Redesigning a minibinder for a Streptomyces WYL domain-containing protein

The target is a WYL domain-containing protein from Streptomyces.

Target sequence: MEERPSGLDVTVRVRRDRLDMFLRLTAFLPSEFLDDDGESEWATVRLTYGLLPETRQLLVFGDQVEVLSPPRVREELARAAASVTELYQRSGEAPG

Starting minibinder: NEEERALREALGRFRKLVAGFEEVLEELAEAIEEVGESGGGSEEAEERLEEVAEEAALHTLIIKDHLEILRSMAREFIRDLRRRRQ

Structure prediction before any mutation:
């Protein structure tokens, strides 16, 4: 299919032992397998999201998936994570 | 009407996501049956059940997040229509 979806291309690296599950969970998006070193603990995948906020879904994978590009997606995820971190740090060590 | 188009496209992606979840549920049912049939005698069946259950759980989180995006887009679409009436 030569059709390119209009959207936001996001390049991620995925822990190899989670790759099959990751691909099934993101199958609803257009994707392309990019680079496989064969010896790397990581595989590289490109996904096409429709909207920037949708990329926050990648946070469900924790540290098993990292966005490599573009920078604005990295910033979007970092901001979401920082909000949670700030909440707990602002509350101190004794939330109660 | 860009708001309507964006919402319809996001809904299309959501429908694909939900369709995939039905497949995961079928795999989960099969994995449960395999463990039950083995009577706890198959470590492989138990490991598969745990993996499919984790996949199902992650799938629901993605569904929830996407639905919240749809809700937000629906509100913006309504606001846009109201502005155009003014």
């Amino acid at each position: 299919m030569e059709e390119r979806p209009s959207g936001l291309d996001v390049t991620v690296r995925v822990r190899r032992d989670r790759l099959d599950m990751f691909l099934r969970l993101t199958a609803f998006l257009p994707s392309e397998f990019l680079d496989d070193d064969g010896e790397s603990e990581w595989a590289t995948v490109r996904l096409t999201y429709g909207l920037l906020p949708e990329t926050r879904q990648l946070l469900v994978f924790g540290d098993q998936v990292e966005v490599l590009s573009p920078p604005r997606v990295r910033e979007e995820l970092a901001r979401a994570a920082a909000s949670v971190t700030e909440l707990y740090q602002r509350s101190g060590e004794a939330p109660g | 009407n860009e708001e309507e188009r964006a919402l319809r496209e996001a809904l299309g992606r959501f429908r694909k996501l939900v369709a995939g979840f039905e497949e995961v549920l079928e795999e989960l049912a099969e994995a449960i049956e395999e463990v039950g049939e083995s009577g706890g005698g198959s470590e492989e069946a138990e490991e598969r059940l745990e993996e499919v259950a984790e996949e199902a759980a992650l799938h629901t989180l993605i569904i929830k997040d996407h639905l919240e995006i749809l809700r937000s887009m629906a509100r913006e679409f309504i606001r846009d229509l109201r502005r155009r009436r003014q």

All structures and binding effects here are computational estimates, and none has been tested experimentally.

What does S42->D + H59->F + H66->Q do to the starting binder? Loop residue S42 has no lasting target contact, while on the second helix H59 rests on target L25, and H66 lies against target E54 and hydrogen-bonds to target Q57. The combination is predicted to weaken binding. F59 stays on L25, and Q66 keeps the hydrogen bond but packs against target F28 instead. Binder R13, I62 and I69 each lose a packing contact, which may outweigh new polar links from binder E27 and D65.

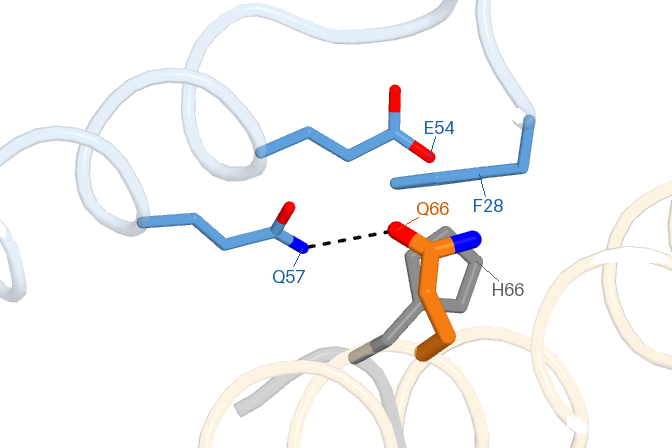
H66->Q near target F28, E54 and Q57, with the old side chain gray, the new one orange and target residues blue. Throughout, dashed lines are the polar contacts of just the one model drawn; the text goes by what most predictions agree on, which may be fewer bonds.

How does the charge reversal E51->K + E54->R fare? Binder E51 grazes target M21, and binder E54 forms a salt bridge with target R18. Predicted affinity decreases sharply, with no reliable bound structure. Positive side chains probably suit this patch poorly, since it already holds target R18 and R24.

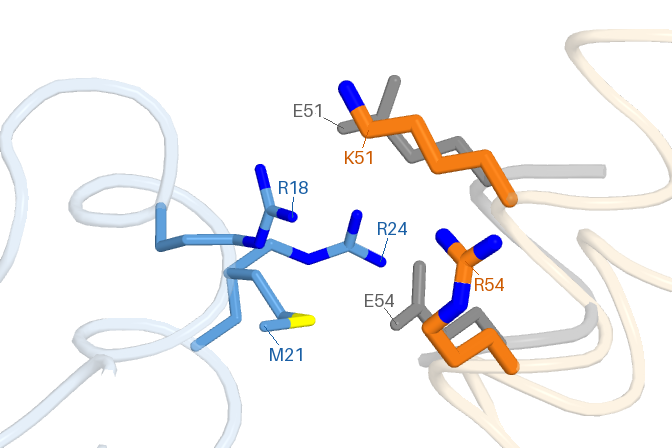
E54->R and E51->K beside target R18, M21 and R24.

What about H59->F + T60->V + H66->Q? Binder H59 meets target L25, H66 meets target E54 and Q57, and T60 has no regular partner. This design scores below the parent sequence. Q66 hydrogen-bonds to both target residues, but binder R13 again leaves target G50 and binder I62 leaves Q57. No single substitution can be blamed.

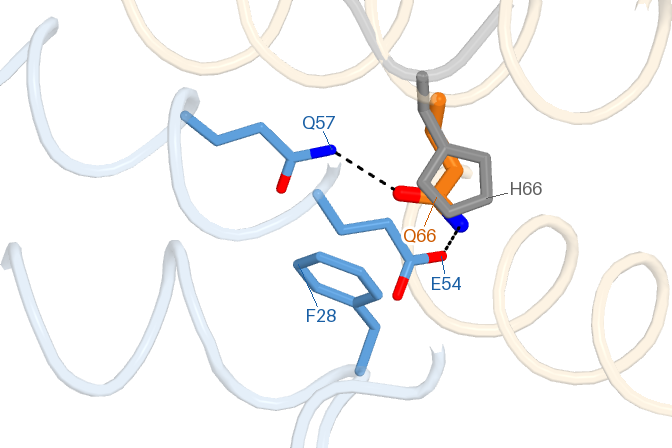
H66->Q with target F28, E54 and Q57.

Is there room for L17->F + E51->A + L58->Y? L17, on the binder's first helix, packs against target F28, E51 brushes target M21, and L58 sits on target L25 and V60. The modelled interaction gets much weaker, and the binder has no dependable placement. Aromatic rings may crowd the spaces the leucines filled.

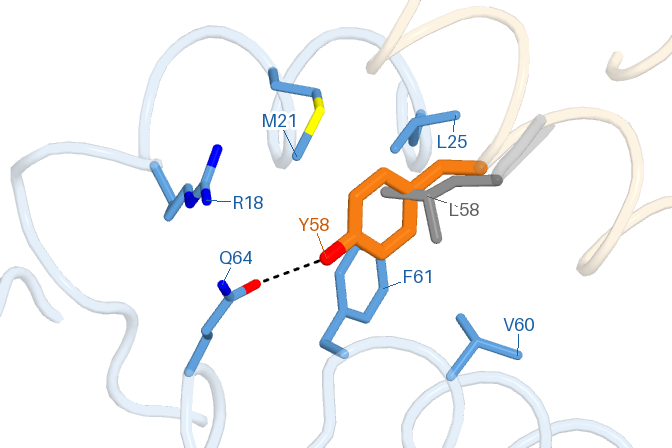
L58->Y among target R18, M21, L25, V60, F61 and Q64.

What happens with L17->E + I69->V + M73->I? Binder L17 touches target F28, I69 touches target P53 and E54, and M73 touches target L51. The trio is predicted to destabilize the complex severely, leaving its geometry uncertain. A charge against F28's greasy ring is a plausible cause, though the shorter side chains at 69 and 73 could contribute.

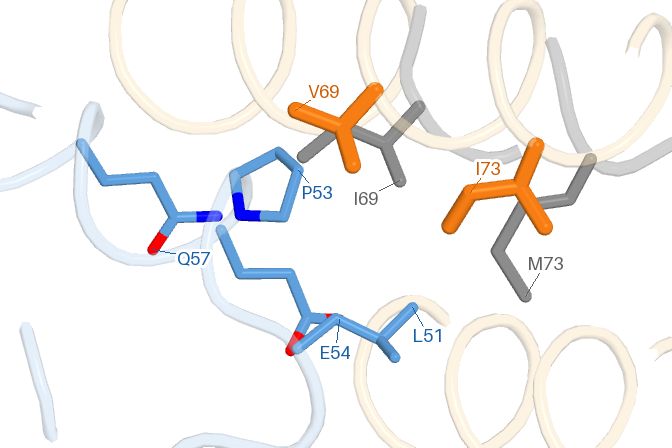
I69->V and M73->I near target L51, P53, E54 and Q57.

How does V24->S + T60->V + M73->L compare? Of these binder residues, only M73 consistently reaches the target, at L51. Predicted affinity increases, and this becomes the parent sequence. L73 keeps that contact, while S24 and V60 gain none. Leucine may offer a less flexible hydrophobic partner, but the contacts do not explain the gain.

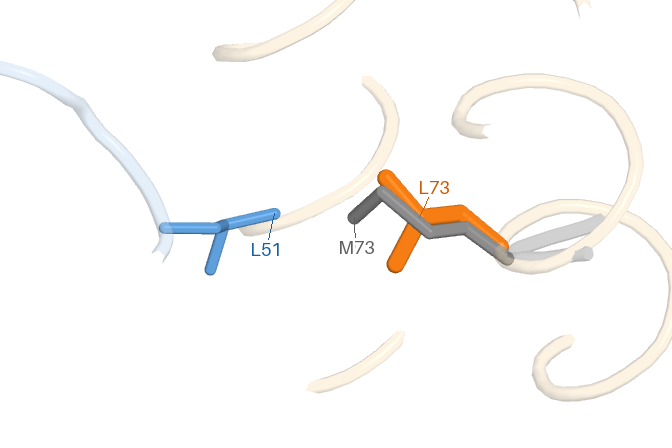
M73->L next to target L51.

What follows from L17->M + E54->A + E55->S? Binder L17 lies on target F28 and binder E54 pairs with target R18. Binder E55 stretches across target M21, R24 and L25, forming a salt bridge with R24. The result scores far below the parent sequence. M17 still reaches F28, but A54 loses its partner and S55 retains only M21. Losing both salt bridges is the likeliest explanation.

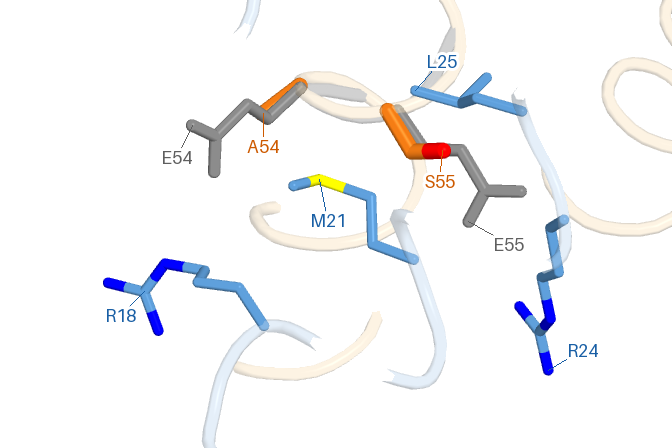
E55->S and E54->A with target R18, M21, R24 and L25.

And L17->R + E55->W + L61->V? Binder L17 contacts target F28, E55 bridges to target R24, and L61 just skims target V60. These substitutions are predicted to weaken binding greatly, and no convincing complex emerges. They put a charge at a hydrophobic contact and a bulky ring in place of an ion pair, and either could be costly.

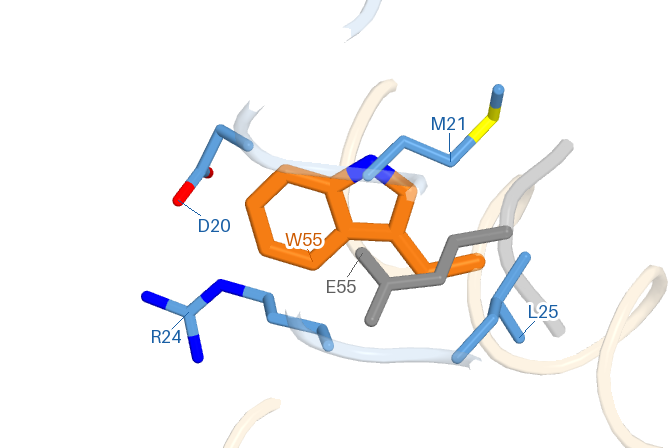
E55->W near target D20, M21, R24 and L25.

What does E51->V + H66->S bring? Binder E51 lightly touches target M21 and R24, while H66 packs against target E54 and hydrogen-bonds to target Q57. The modelled interaction gets weaker. S66 keeps the hydrogen bond but not the packing, V51 grazes only M21, and binder R13 leaves target G50. Serine may be too short here, and removing an acid near R24 may also hurt.

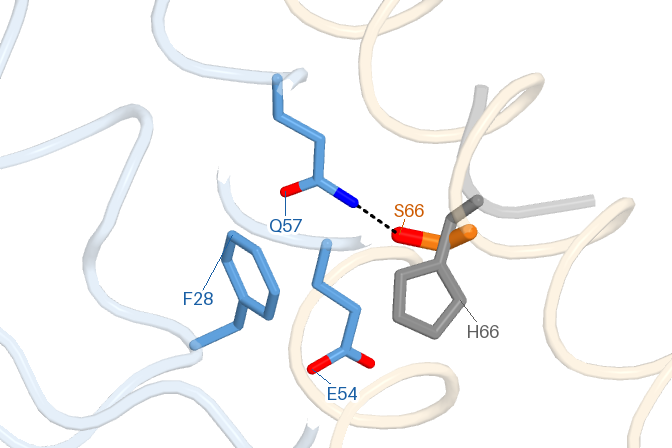
H66->S with target F28, E54 and Q57.

Where does E46->V + K64->Q + H66->Q lead? Binder E46 and K64 make no persistent target contacts, and H66 engages target E54 and Q57. This set is predicted to strengthen binding and is carried forward. Q66 hydrogen-bonds to both while still packing on E54, and binder D65 gains a hydrogen bond to Q57. Glutamine's amide can both donate and accept such bonds, which may help. Yet Q66 also appeared in two lower-scoring designs, so the accompanying substitutions evidently matter.

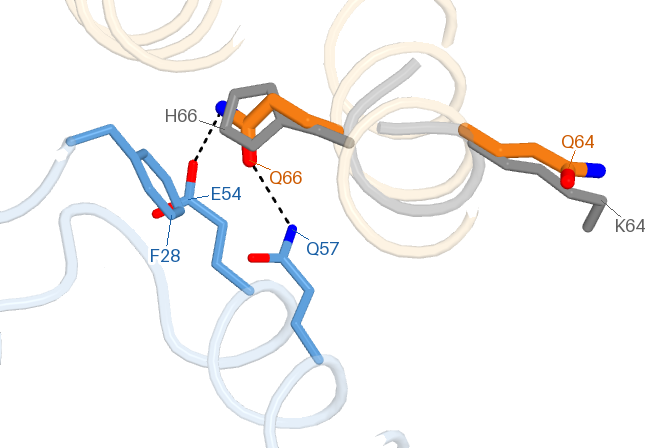
H66->Q and K64->Q near target F28, E54 and Q57.

What is the effect of A6->I + D65->S? Binder A6, on the first helix, has no stable contact, while D65 packs against and hydrogen-bonds to target Q57. The pair is predicted to stabilize the complex, giving a new parent sequence. I6 now joins binder L73 on target L51, and S65 still packs on Q57 without the hydrogen bond. Extra hydrophobic cover for L51 is a reasonable explanation, though the two changes are not separated.

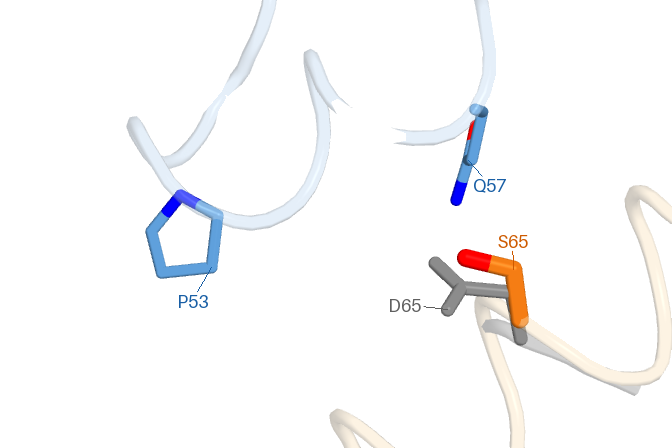
D65->S beside target P53 and Q57.

How does the binder take R5->D + L73->Y? Its R5 has no regular target partner, and its L73 rests on target L51. Predicted affinity decreases substantially. Y73 stays on L51 and adds a hydrogen bond to target E54, but binder I62 loses its packing on target Q57 and Q66 its packing on E54. The larger ring may nudge the helix out of position.

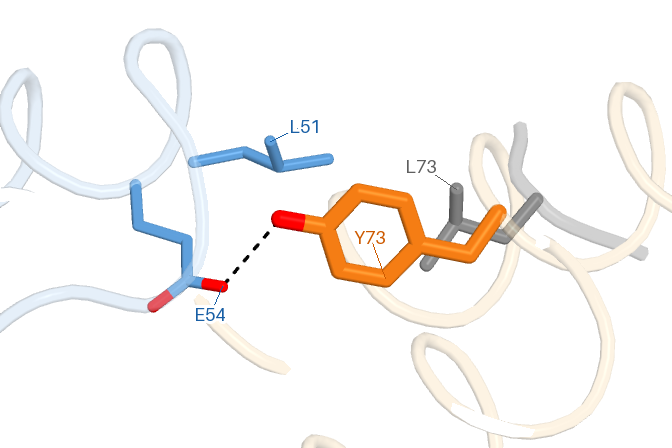
L73->Y with target L51 and E54.

Does E22->L + H59->F + R85->N matter? Among these binder residues, only H59 holds a steady contact, with target L25. Predicted affinity is essentially unchanged, so the parent sequence stays. F59 makes the same contact, suggesting that either ring can serve and that phenylalanine alone may not explain the earlier losses.

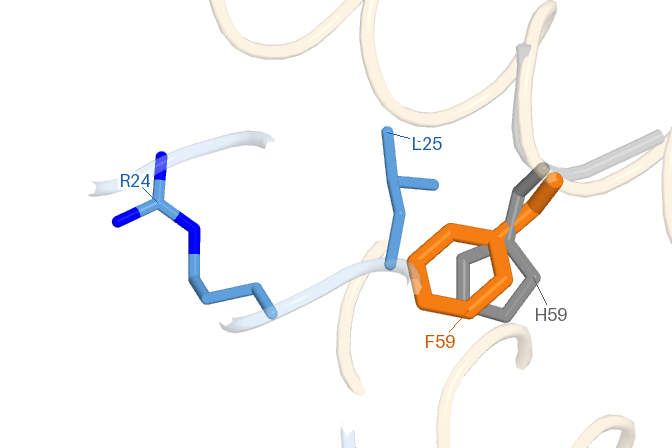
H59->F near target R24 and L25.

What comes of E9->K + E55->L + I62->F? Binder E9 has no lasting contact, E55 pairs with target R24, and I62 nestles against target F28, Q57 and V60. The design scores below the parent sequence. F62 additionally reaches target L25 and F61, and L55 keeps the old packing but cannot form a salt bridge. Binder E27 picks up R24, while S65 leaves Q57. Broader packing apparently fails to make up for these losses.

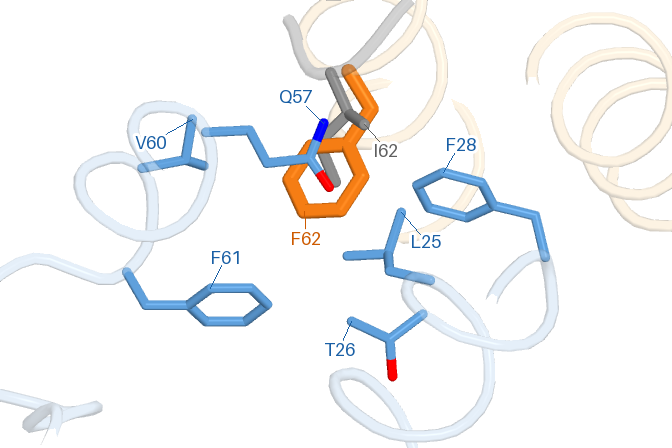
I62->F among target L25, T26, F28, Q57, V60 and F61.

How about I6->Q + L61->F? Binder I6 packs on target L51, and binder L61 on target V60. The pair is predicted to destabilize the complex. Both replacements only brush their partners, suggesting that a polar amide at 6 and a flat ring at 61 fit less snugly than branched hydrophobic side chains.

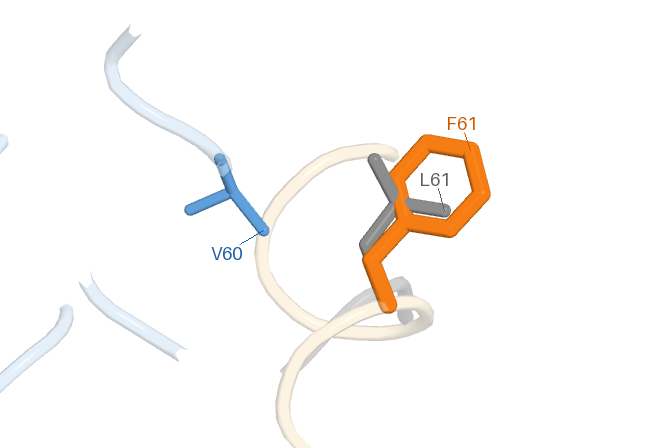
L61->F beside target V60.

What changes with I6->R + E9->F + K16->Q? Binder I6 covers target L51, E9 has no steady partner, and K16 leans on target F28. The modelled interaction gets weaker. Q16 keeps F28 and F9 finds target E3, but R6 hardly reaches L51. Binder R13 trades its salt bridge to target E54 for packing on target L29 and P30. Losing that bridge and the L51 cover probably outweighs the additions.

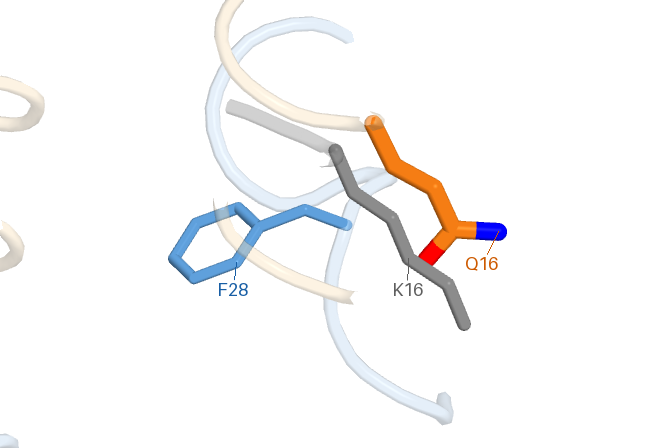
K16->Q next to target F28.

What does E54->K + E55->A do? These binder glutamates form salt bridges with target R18 and R24, respectively. The change is predicted to weaken binding. K54 finds no lasting partner, and A55 touches only target M21. Binder E27 pairs with R24 instead, which may soften the loss of both original bridges.

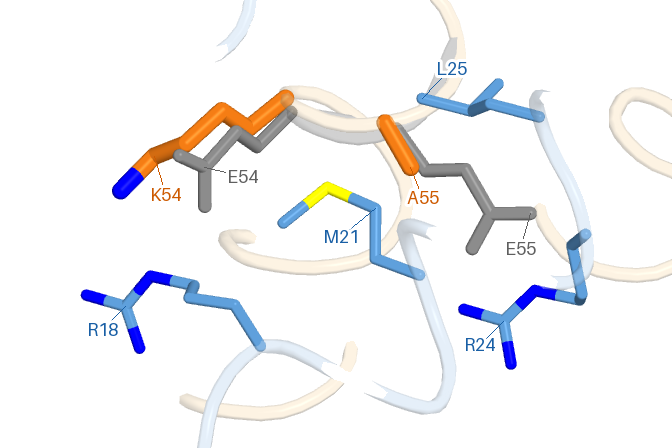
E55->A and E54->K near target R18, M21, R24 and L25.

How does R13->G + L17->M + Q66->K turn out? Binder R13 and L17 both touch target F28, R13 forms a salt bridge with target E54, and Q66 hydrogen-bonds to target E54 and Q57. Predicted affinity decreases steeply, without a trustworthy bound arrangement. Glycine removes the bridging side chain and tends to loosen helices, while lysine cannot accept hydrogen bonds as glutamine does. Either could contribute.

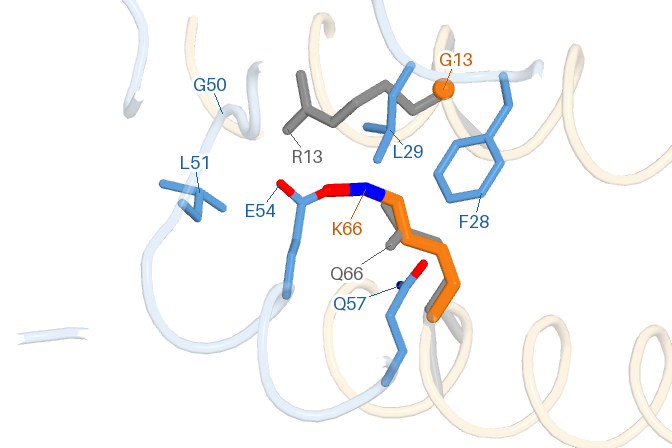
R13->G and Q66->K with target F28, L29, G50, L51, E54 and Q57.

What about the chemically conservative I6->M + E55->D? Binder I6 sits on target L51, and E55 spans target M21, R24 and L25. This design scores far below the parent sequence. M6 only grazes L51. D55 keeps the R24 salt bridge but packs only on M21, while binder E54 loses target R18 and binder I62 loses target Q57. Aspartate is one carbon shorter, so reach may matter as well as charge.

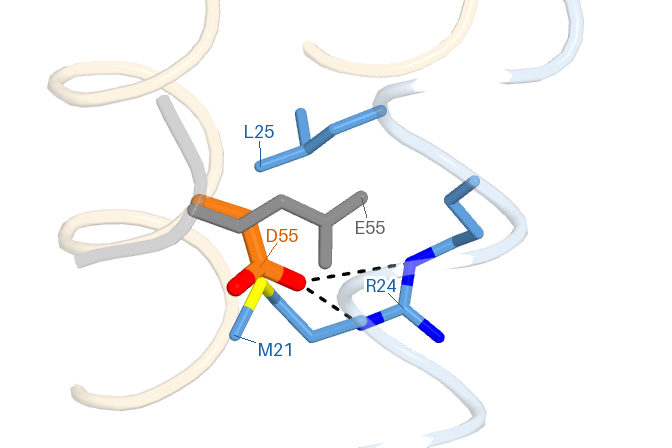
E55->D beside target M21, R24 and L25.

The best design overall carries A6->I + V24->S + E46->V + T60->V + K64->Q + D65->S + H66->Q + M73->L. It scores far above the starting binder, and its interface is modelled with confidence.

Final sequence: NEEERILREALGRFRKLVAGFEESLEELAEAIEEVGESGGGSEEAVERLEEVAEEAALHVLIIQSQLEILRSLAREFIRDLRRRRQ

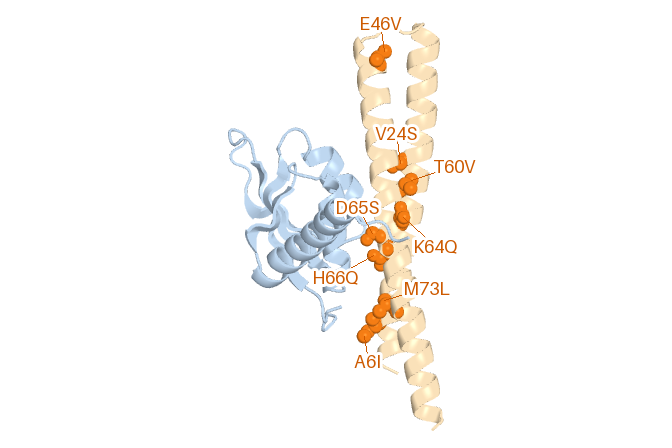
The whole final complex, with the target pale blue, the binder pale orange and side chains that differ from the start as orange spheres.

For this target, the predictions favor a hydrophobic binding face with well-placed polar partners, although every trial changes several residues at once. Binder E54 and E55 supply acids for target R18 and R24, and binder E51 also pairs with R24 in the final model. Binder R13 and Q66 hold target E54, with Q66 also hydrogen-bonding to target Q57, where binder S65 packs.

Medium-sized hydrophobic side chains are favored across the rest: binder I6 and L73 on target L51, L17 and I62 on target F28, L58 on target L25, L61 and I62 on target V60, and I69 on target P53. Binder K16 adds packing on F28, and position 59 appears to accept histidine or phenylalanine against L25.

The predictions argue against removing, reversing or shortening the binder's interface glutamates, placing polar side chains at 6 or 17, or replacing R13 with glycine. Designs with aromatic rings at binder 17, 58, 61, 62 or 73 all score lower, even when they gain contacts.